Side-chain requirements of a minibinder for Microbotryum BQ5605_C007g04474

The surface covered by the binder on the Microbotryum protein BQ5605_C007g04474 comprised strands bearing hydrophobic and aromatic side chains, neighboring loops with charged residues, and the C-terminal tail of the sequence studied, which may be one domain of the protein. The binder was a helical miniprotein of 88 residues. All structures and effects on binding were computed rather than measured, and may be mistaken.

Target sequence: MNAYIVAFKKPEDHPTATDDHISELSKRVEHQGGEIKHVYSSRTMRGFAATMPDALKDEFEANPAIKYVEPDGPVTTQ

Starting design: GEAEQEAFVEKQARLAKTEEEQKKALKKILRYLAPKLNQKLMRDAFEDIAEESESAEEILDEVYSVLRQRPHPFLLRLFDKFKEIANQ

The two are predicted to dock like this:
């Protein structure tokens, strides 16, 4: 289990990137023993932060509704 | 670094007197800060706020909403400082 941020595309860019789809995939994370840390469903932040198996992270990276998956860690500025 | 980022924000806040100037200053601050952030989620949020917002109040509301969900004490202080100076 590692911590990731899963960011979704906007519905304008991909019609299946709905709030319901975000919720569905977050429940799938929990069913595989992951922990949802936060769900982002605002205009500017859509997706979730969670722990999950790397196999599920790889599966999400291939999902066309998902913009990217990145490690969840401390935010820094440079 | 952080000192340079604080000085930039202070300068923009001091120069912005009207609502329209404050909106433009906040957009400039967001575009300045976004590429310095290490997380794409935060970078994308700042860029979207800068591009899509129609008022200074909307920008601040959206920024504080982002920082409530992903806390960052330094960034909070930058926007607190902007508000403090702009309200002089």
């Amino acid at each position: 289990m590692n911590a990731y941020i899963v960011a979704f595309k906007k519905p304008e860019d991909h019609p299946t990137a709905t709030d319901d789809h975000i919720s569905e995939l977050s429940k799938r994370v929990e069913h595989q023993g992951g922990e949802i840390k936060h769900v982002y469903s605002s205009r500017t932040m859509r997706g979730f932060a969670a722990t999950m198996p790397d196999a599920l992270k790889d599966e999400f990276e291939a999902n066309p509704a998902i913009k990217y998956v990145e490690p969840d860690g401390p935010v820094t500025t440079q | 670094g952080e000192a340079e980022q604080e000085a930039f924000v202070e300068k923009q806040a001091r120069l912005a007197k009207t609502e329209e100037e404050q909106k433009k200053a906040l957009k400039k601050i967001l575009r300045y800060l976004a590429p310095k952030l290490n997380q794409k989620l935060m970078r994308d949020a700042f860029e979207d706020i800068a591009e899509e917002s129609e008022s200074a109040e909307e920008i601040l509301d959206e920024v504080y909403s982002v920082l409530r969900q992903r806390p960052h004490p330094f960034l909070l202080r930058l926007f607190d400082k902007f508000k403090e100076i702009a309200n002089q």

Each variant was made from, and compared with, the best design so far, termed the reference. Substitutions always refer to the binder, as do residues not marked as the target's.

1. The first variant combined K36R, K40R and E62D. In the starting design, Lys36 shared a backbone hydrogen bond with target Gln78, Lys40 lay against target Tyr68 and bonded through its backbone to target Tyr68 and Glu70, and Glu62 paired with target Arg43. The combination was predicted to be beneficial and became the reference. These interactions persisted and Arg40 added packing against target Glu70, although Arg70 lost packing on target Tyr40 and Met45. The broader arginine may have helped, but no substitution was tested alone.

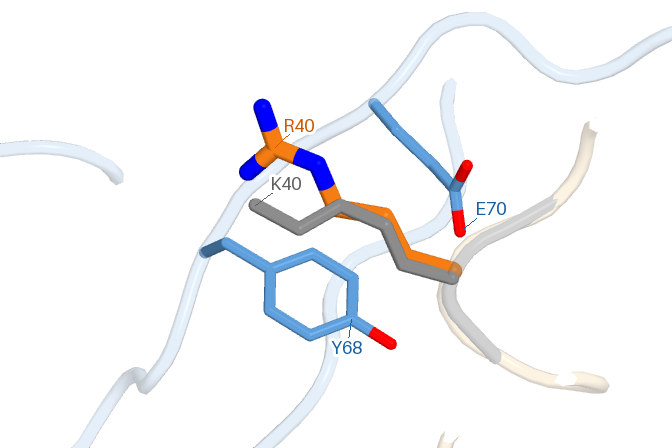
K40R beside target Tyr68 and Glu70, with the old side chain in gray, the new one in orange and target residues in blue. The close-ups each come from a single predicted structure, whose polar contacts are dashed; the discussion ignores those that don't recur across predictions.

2. D44H replaced an aspartate in helix 3 that formed a salt bridge with target Lys67. The substitution was predicted to be neutral and was not kept. His44 rested on target Tyr68 instead, and Gln39 lost its hydrogen bond to the backbone of target Gly73. Either the salt bridge contributed little or the ring contact compensated for it.

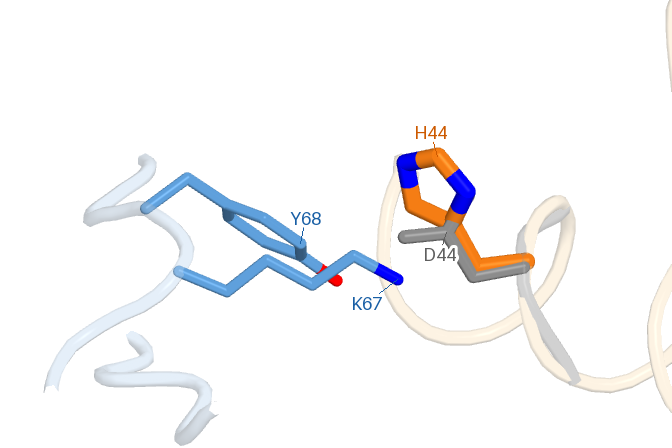
D44H with target Lys67 and Tyr68.

3. Q5A, R36N, R70Q and L75Q were introduced together. Gln5 hydrogen-bonded to target Thr77, which Leu75 grazed; Arg36 bonded to the backbone of target Gln78; and Arg70 paired with target Asp72 while bonding to target Tyr40 and Gly73. This variant underperformed in silico. Asn36 preserved the backbone bond, but Ala5 made no lasting contact, and Gln70, although still bonded to target Tyr40, lost the other two partners. Removing the positive charge opposite target Asp72 was one plausible cause.

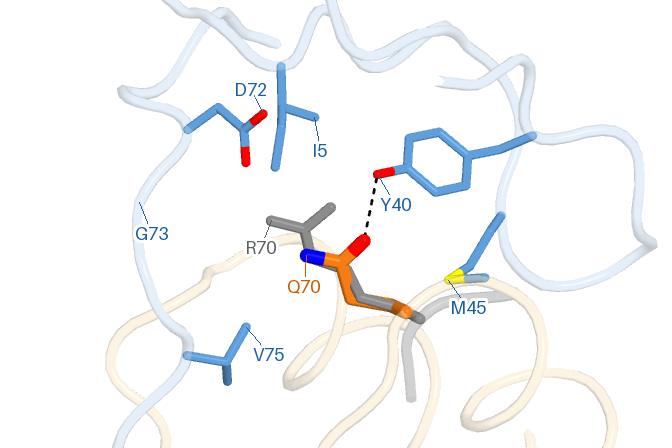
R70Q among target Ile5, Tyr40, Met45, Asp72, Gly73 and Val75.

4. L37E and N38L altered the loop after helix 2, and D44Q removed the charge facing target Lys67. Leu37 only skimmed the target's tail, whereas Asn38 hydrogen-bonded to target Pro74 and Thr76 and packed against target Val75 and Thr76. The set was predicted to be strongly deleterious, and no reliable complex emerged. A leucine side chain cannot make the hydrogen bonds of an amide, so the loop may have lost its hold on the tail, although the other substitutions could have contributed.

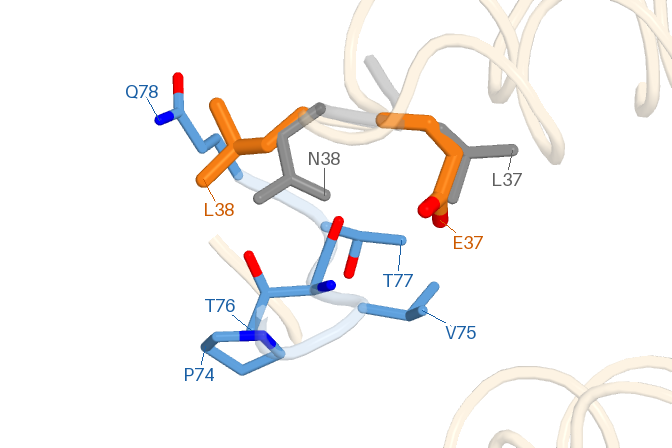
N38L and L37E along target residues Pro74 to Gln78.

5. The next variant carried G1T, E2Q, Q39N and F74H. Gln39 lay against target Ile5 and Val75 and bonded to the backbone of target Gly73; the other three residues scarcely reached the tail. Predicted binding was much weaker. Of the glutamine's partners, Asn39 retained only target Val75, as might follow from its shorter reach, and Thr1 and Gln2 had no stable partner. The bond to target Gly73 had been lost harmlessly in variant 2, so the contacts explained the size of the effect poorly.

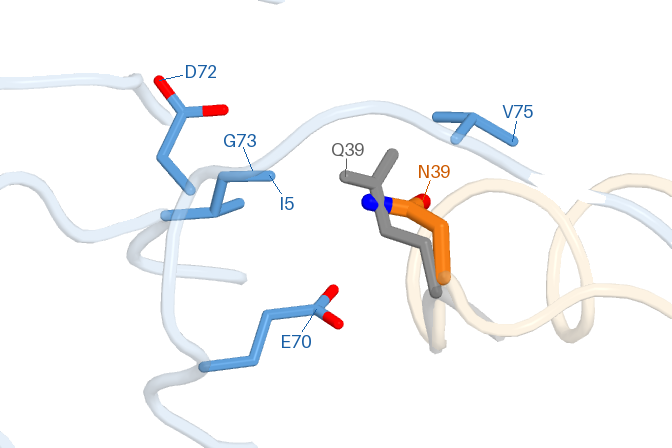
Q39N with target Ile5, Glu70, Asp72, Gly73 and Val75.

6. L41M changed a helix 3 leucine seated on target Ile5, Tyr40 and Met45. The variant performed about as well as the reference in silico and was not adopted. Met41 kept this packing and also reached target Ala7, while Gln39 and Arg40 each lost a hydrogen bond. The patch apparently accepted another hydrophobic side chain, with the added reach perhaps offset by methionine's flexibility.

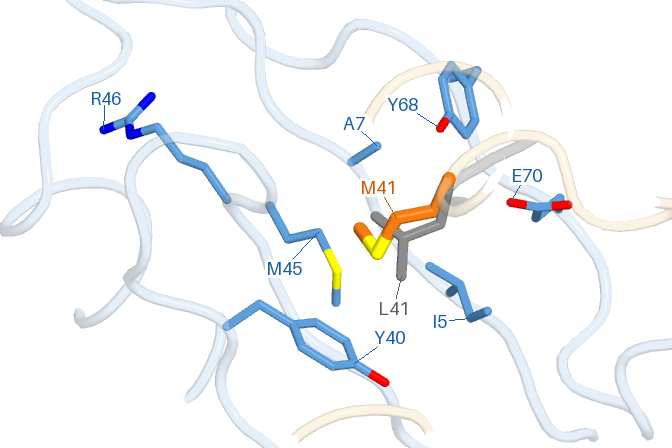
L41M against target Ile5, Ala7, Tyr40, Met45 and neighboring residues.

7. Q5R was combined with S65P and Q69L in helix 4. Gln5 bonded to target Thr77, Ser65 brushed target Ser42, and Gln69 bonded to that serine while lying on target Tyr40. The variant was predicted to bind more weakly. Arg5 shifted to target Gln78, Pro65 made no steady contact, and Leu69 exchanged the hydrogen bond for packing on target Met45. Proline may have distorted the helix, and the lost polar contacts may have added to the cost.

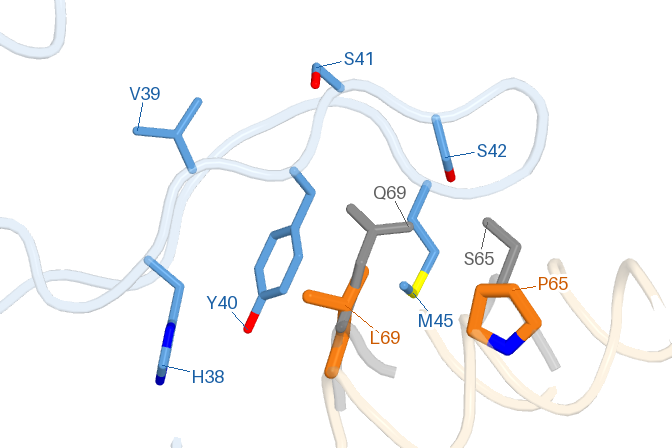
Q69L and S65P near target His38, Tyr40, Ser42 and Met45.

8. L37I, S53R and F74L affected marginal contacts: Leu37 and Phe74 with the target's tail, and Ser53 with target Arg43. Together they were predicted to be deleterious. Ile37 and Leu74 remained peripheral, but Arg53 pressed a positive charge against target Arg43, whose salt bridge with binder Glu52 disappeared. Repulsion at this basic loop was the likeliest explanation, although it was not isolated.

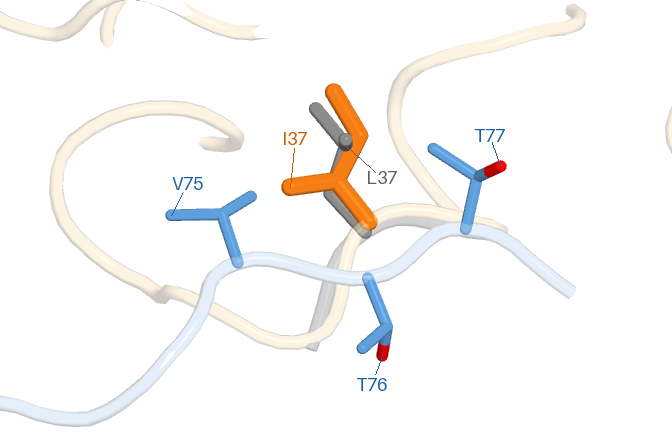
L37I beside target Val75, Thr76 and Thr77.

9. Q5K, N38D, L41E and L75A replaced two neighbors of target Thr77 (Gln5 and Leu75), the asparagine bonded to the tail, and the leucine on the hydrophobic patch. The variant underperformed severely in silico and could not be placed on the target with confidence. Burying glutamate against target Ile5 and Met45 would be costly, and aspartate lacks the hydrogen-bond donor of asparagine. Either change could have been responsible.

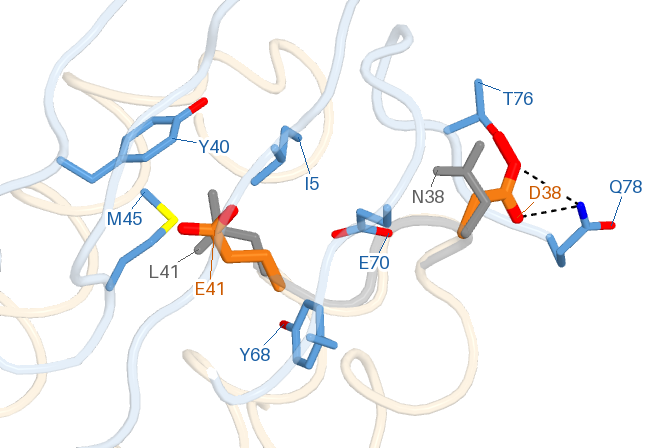
L41E and N38D with target Ile5, Tyr40, Met45, Tyr68, Glu70, Thr76 and Gln78.

10. R36T accompanied D44N, A45S and I49K in helix 3. Arg36 bonded to the backbone of target Gln78, Asp44 paired with target Lys67, and Ala45 and Ile49 rested on target Thr44, the alanine also meeting target Met45. The predicted effect was strongly deleterious. Thr36 kept the backbone bond, and Ser45 and Lys49 both hydrogen-bonded to target Thr44, but the salt bridge and the methionine contact were gone. The new bonds may not have repaid the loss of nonpolar surface and the more positive charge near the target's basic residues.

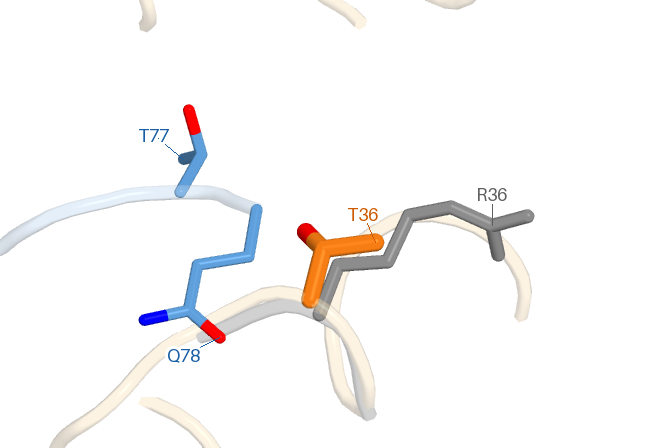
R36T beside target Thr77 and Gln78.

11. R40N shortened a residue that lay against target Tyr68 and Glu70 and bonded to both through its backbone. Predicted binding was essentially unchanged, and the reference stood. Asn40 reproduced these contacts, which suggested that the position acted largely through its main chain and did not require a positive charge.

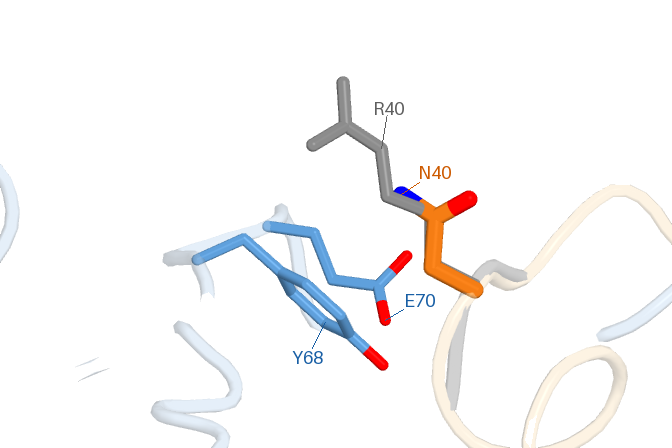
R40N with target Tyr68 and Glu70.

12. G1L, N38Q, E58D and R70L were tested as a set. Gly1 and Glu58 had little or no contact with the target, whereas Asn38 gripped its tail and Arg70 paired with target Asp72. The variant was predicted to bind far more weakly. Gln38 retained only the main-chain bond to target Thr76, Leu70 traded polar interactions for packing on target Tyr40 and Met45, and Gln39 and His72 also lost bonds to the tail. One extra methylene may have misplaced the amide at position 38, an effect inseparable here from the lost salt bridge.

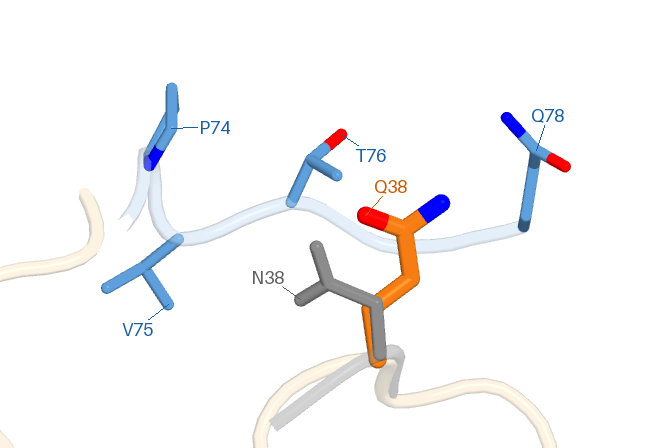
N38Q with target Pro74, Val75, Thr76 and Gln78.

13. L41F placed an aromatic ring where leucine had contacted target Ile5, Tyr40 and Met45. This variant was predicted to bind more tightly and became the reference. Phe41 kept those partners and the backbone bonds to target Tyr68 and Glu70, and extended to target Ala7 and Arg46, although nearby Ala45 lost its packing. As the only substitution, it accounted for the gain. Methionine had also reached target Ala7 without benefit, so the broad, rigid ring probably filled the patch more completely.

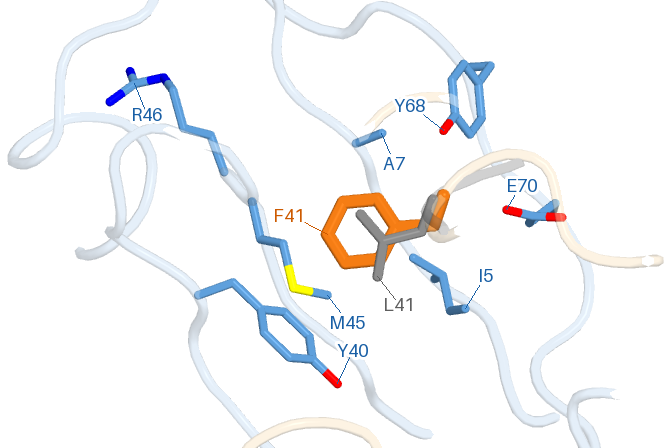
L41F against target Ile5, Ala7, Tyr40, Met45, Arg46, Tyr68 and Glu70.

14. R70K exchanged an arginine that now lay on target Tyr40 and Met45, hydrogen-bonded to that tyrosine and paired with target Asp72. The change was predicted to be neutral and was not adopted. Lys70 lost the tyrosine contacts but kept the methionine contact and the salt bridge, suggesting that charge mattered more than the guanidinium group itself.

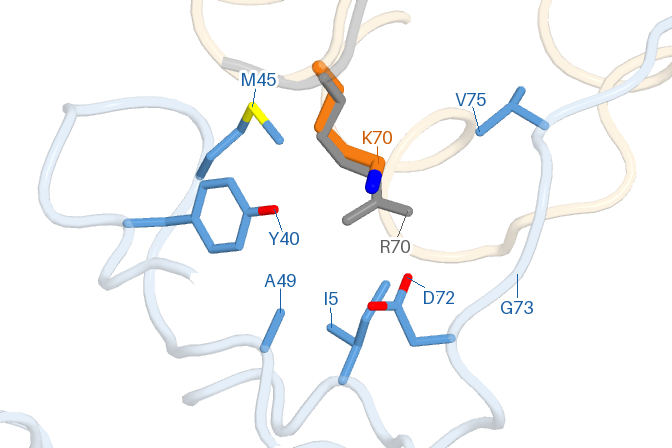
R70K with target Tyr40, Met45, Asp72 and surrounding residues.

15. R70K was next combined with K11E, I59A and S65N, at three positions lacking steady contact with the target. The variant outperformed the reference in silico, and all four substitutions were carried forward. Lys70 paired with target Asp72 and lay on target Tyr40 and Met45, Asn65 grazed target Ser42, and Glu11 and Ala59 stayed off the interface. Elsewhere, Gln69 gained a hydrogen bond to target His38 and Phe74 settled on target Thr77. Since R70K alone had been neutral, the other substitutions presumably contributed, perhaps by adjusting the helices.

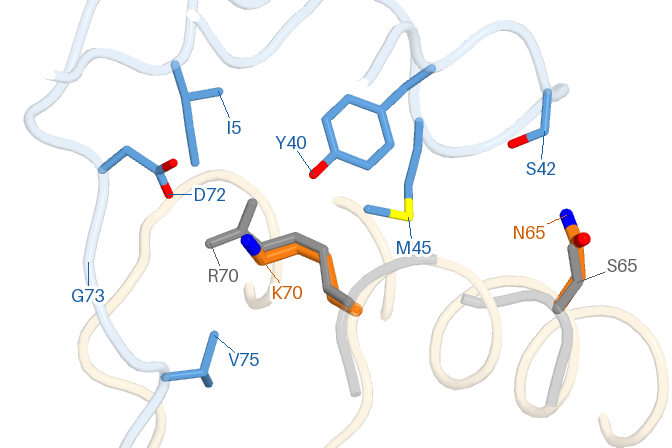
R70K and S65N near target Tyr40, Ser42, Met45 and Asp72.

16. E52K, E58K, D62H and Q69L replaced three acids and an amide. Glu52 paired with target Lys10 and Arg43, Asp62 paired with the same arginine, Glu58 barely reached it, and Gln69 contacted target His38 and Tyr40. Weaker binding was predicted. These salt bridges vanished, Lys52 sat close to target Lys10, and Leu69 gave up a hydrogen bond while gaining contact with target Met45. Lost charge complementarity was a likely cause, though Q69L may have shared in it.

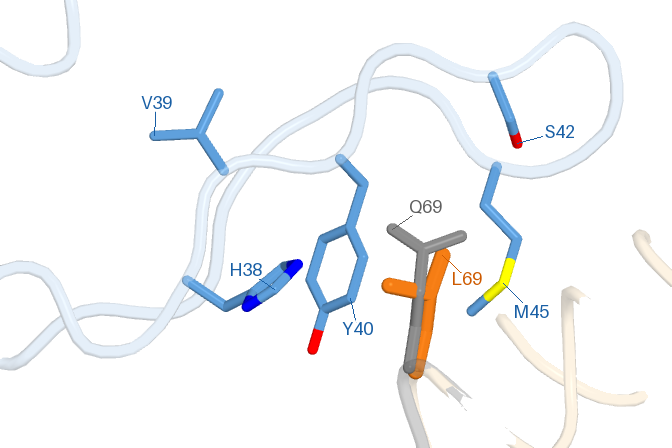
Q69L with target His38, Val39, Tyr40, Ser42 and Met45.

17. L37G, E52G, K70A and F74L each reduced a side chain. Leu37 skimmed the tail, Glu52 paired with target Lys10 and Arg43, Lys70 paired with target Asp72, and Phe74 rested on target Thr77. In silico, the variant fell far below the reference. Ala70 only brushed target Met45, and the other three made no lasting contact. The loss of salt bridges at two sites probably mattered, and the glycines may also have loosened the fold.

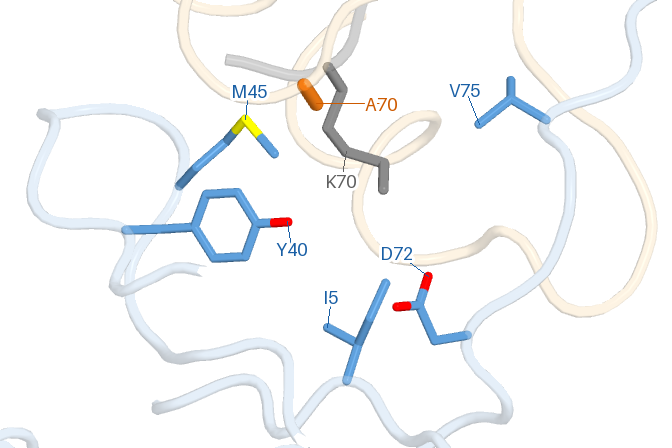
K70A with target Ile5, Tyr40, Met45, Asp72 and Val75.

18. R36V, M42K and Q69M altered residues that contacted target Gln78, target Val75, and target His38 and Tyr40, respectively. The combination was predicted to be highly deleterious, and no dependable binding arrangement was obtained. A charge at position 42, facing a nonpolar valine, was a reasonable suspect, but there were no trustworthy contacts against which to test this.

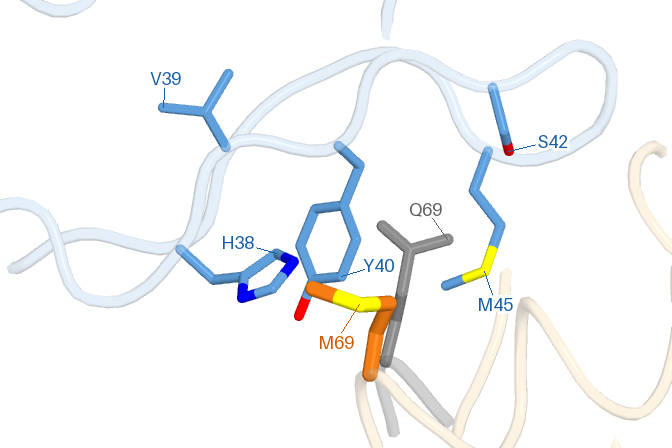
Q69M near target His38, Val39, Tyr40, Ser42 and Met45, with the variant superimposed on the earlier design's pose.

19. R36K and R40K restored two starting residues, alongside Q39S and N65E. Arg36 lay on target Gln78, Gln39 on target Ile5 and Val75, and Arg40 on target Tyr68, while Asn65 grazed target Ser42. The variant was predicted to bind more weakly. Ser39 gained a hydrogen bond to target Glu70 but no longer reached target Ile5, and Lys36 kept only its backbone bond. Lys40 still lay on the tyrosine, and Glu65 remained marginal. As in variant 5, shortening residue 39 may have cost useful packing, though neither variant isolated it.

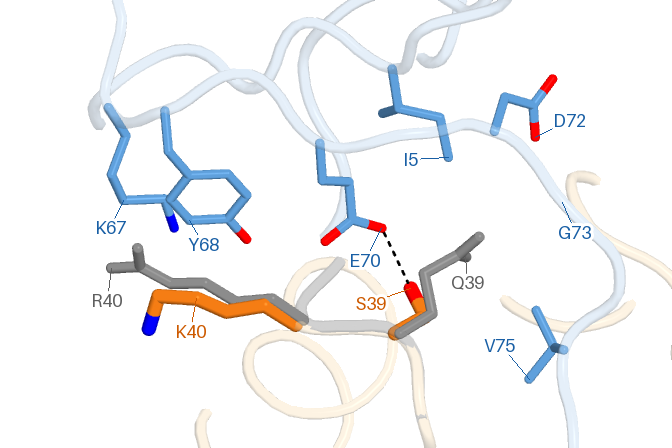
Q39S and R40K with target Ile5, Lys67, Tyr68, Glu70 and Val75.

The best design overall was variant 15, which carried K11E, K36R, K40R, L41F, I59A, E62D, S65N and R70K. It far outperformed the starting design in silico, and its interface was modelled with confidence.

Final design: GEAEQEAFVEEQARLAKTEEEQKKALKKILRYLAPRLNQRFMRDAFEDIAEESESAEEALDDVYNVLRQKPHPFLLRLFDKFKEIANQ

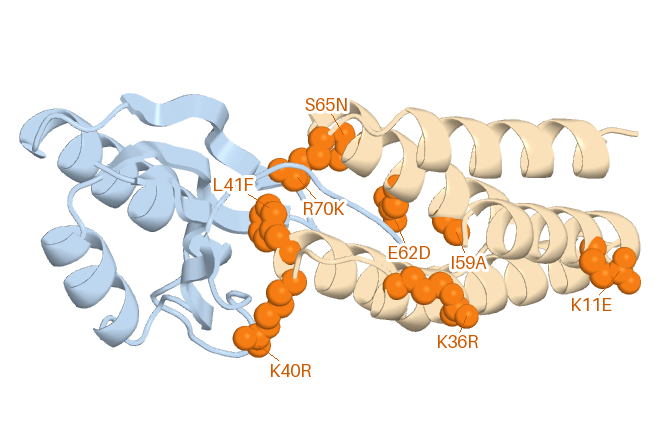
The final complex, with the target in pale blue, the binder in pale orange and side chains that differ from the start as orange spheres.

Taken together, the predictions favored a large hydrophobic residue at binder position 41, covering target Ile5, Ala7, Tyr40 and Met45. The preference for phenylalanine over leucine there was the only gain traced to a single substitution. On the weaker evidence of combined substitutions, they favored Asn38 for hydrogen bonding to the target's tail, Gln39 for reaching target Ile5 and Val75, nonpolar residues at positions 42 and 49, and glutamine at positions 5 and 69. The preferred charges complemented those of the target: lysine or arginine at position 70 opposite target Asp72, and acids at positions 52 and 62 facing the basic patch of target Lys10 and Arg43. Positions 40 and 44 each tolerated a replacement that removed the charge. The features to avoid, all seen in variants with several substitutions, were a charge at position 41 or 42, replacement of Asn38, shortening of Gln39, an uncharged residue at position 70, positive residues near the target's basic loops, and proline or glycine within the interface helices.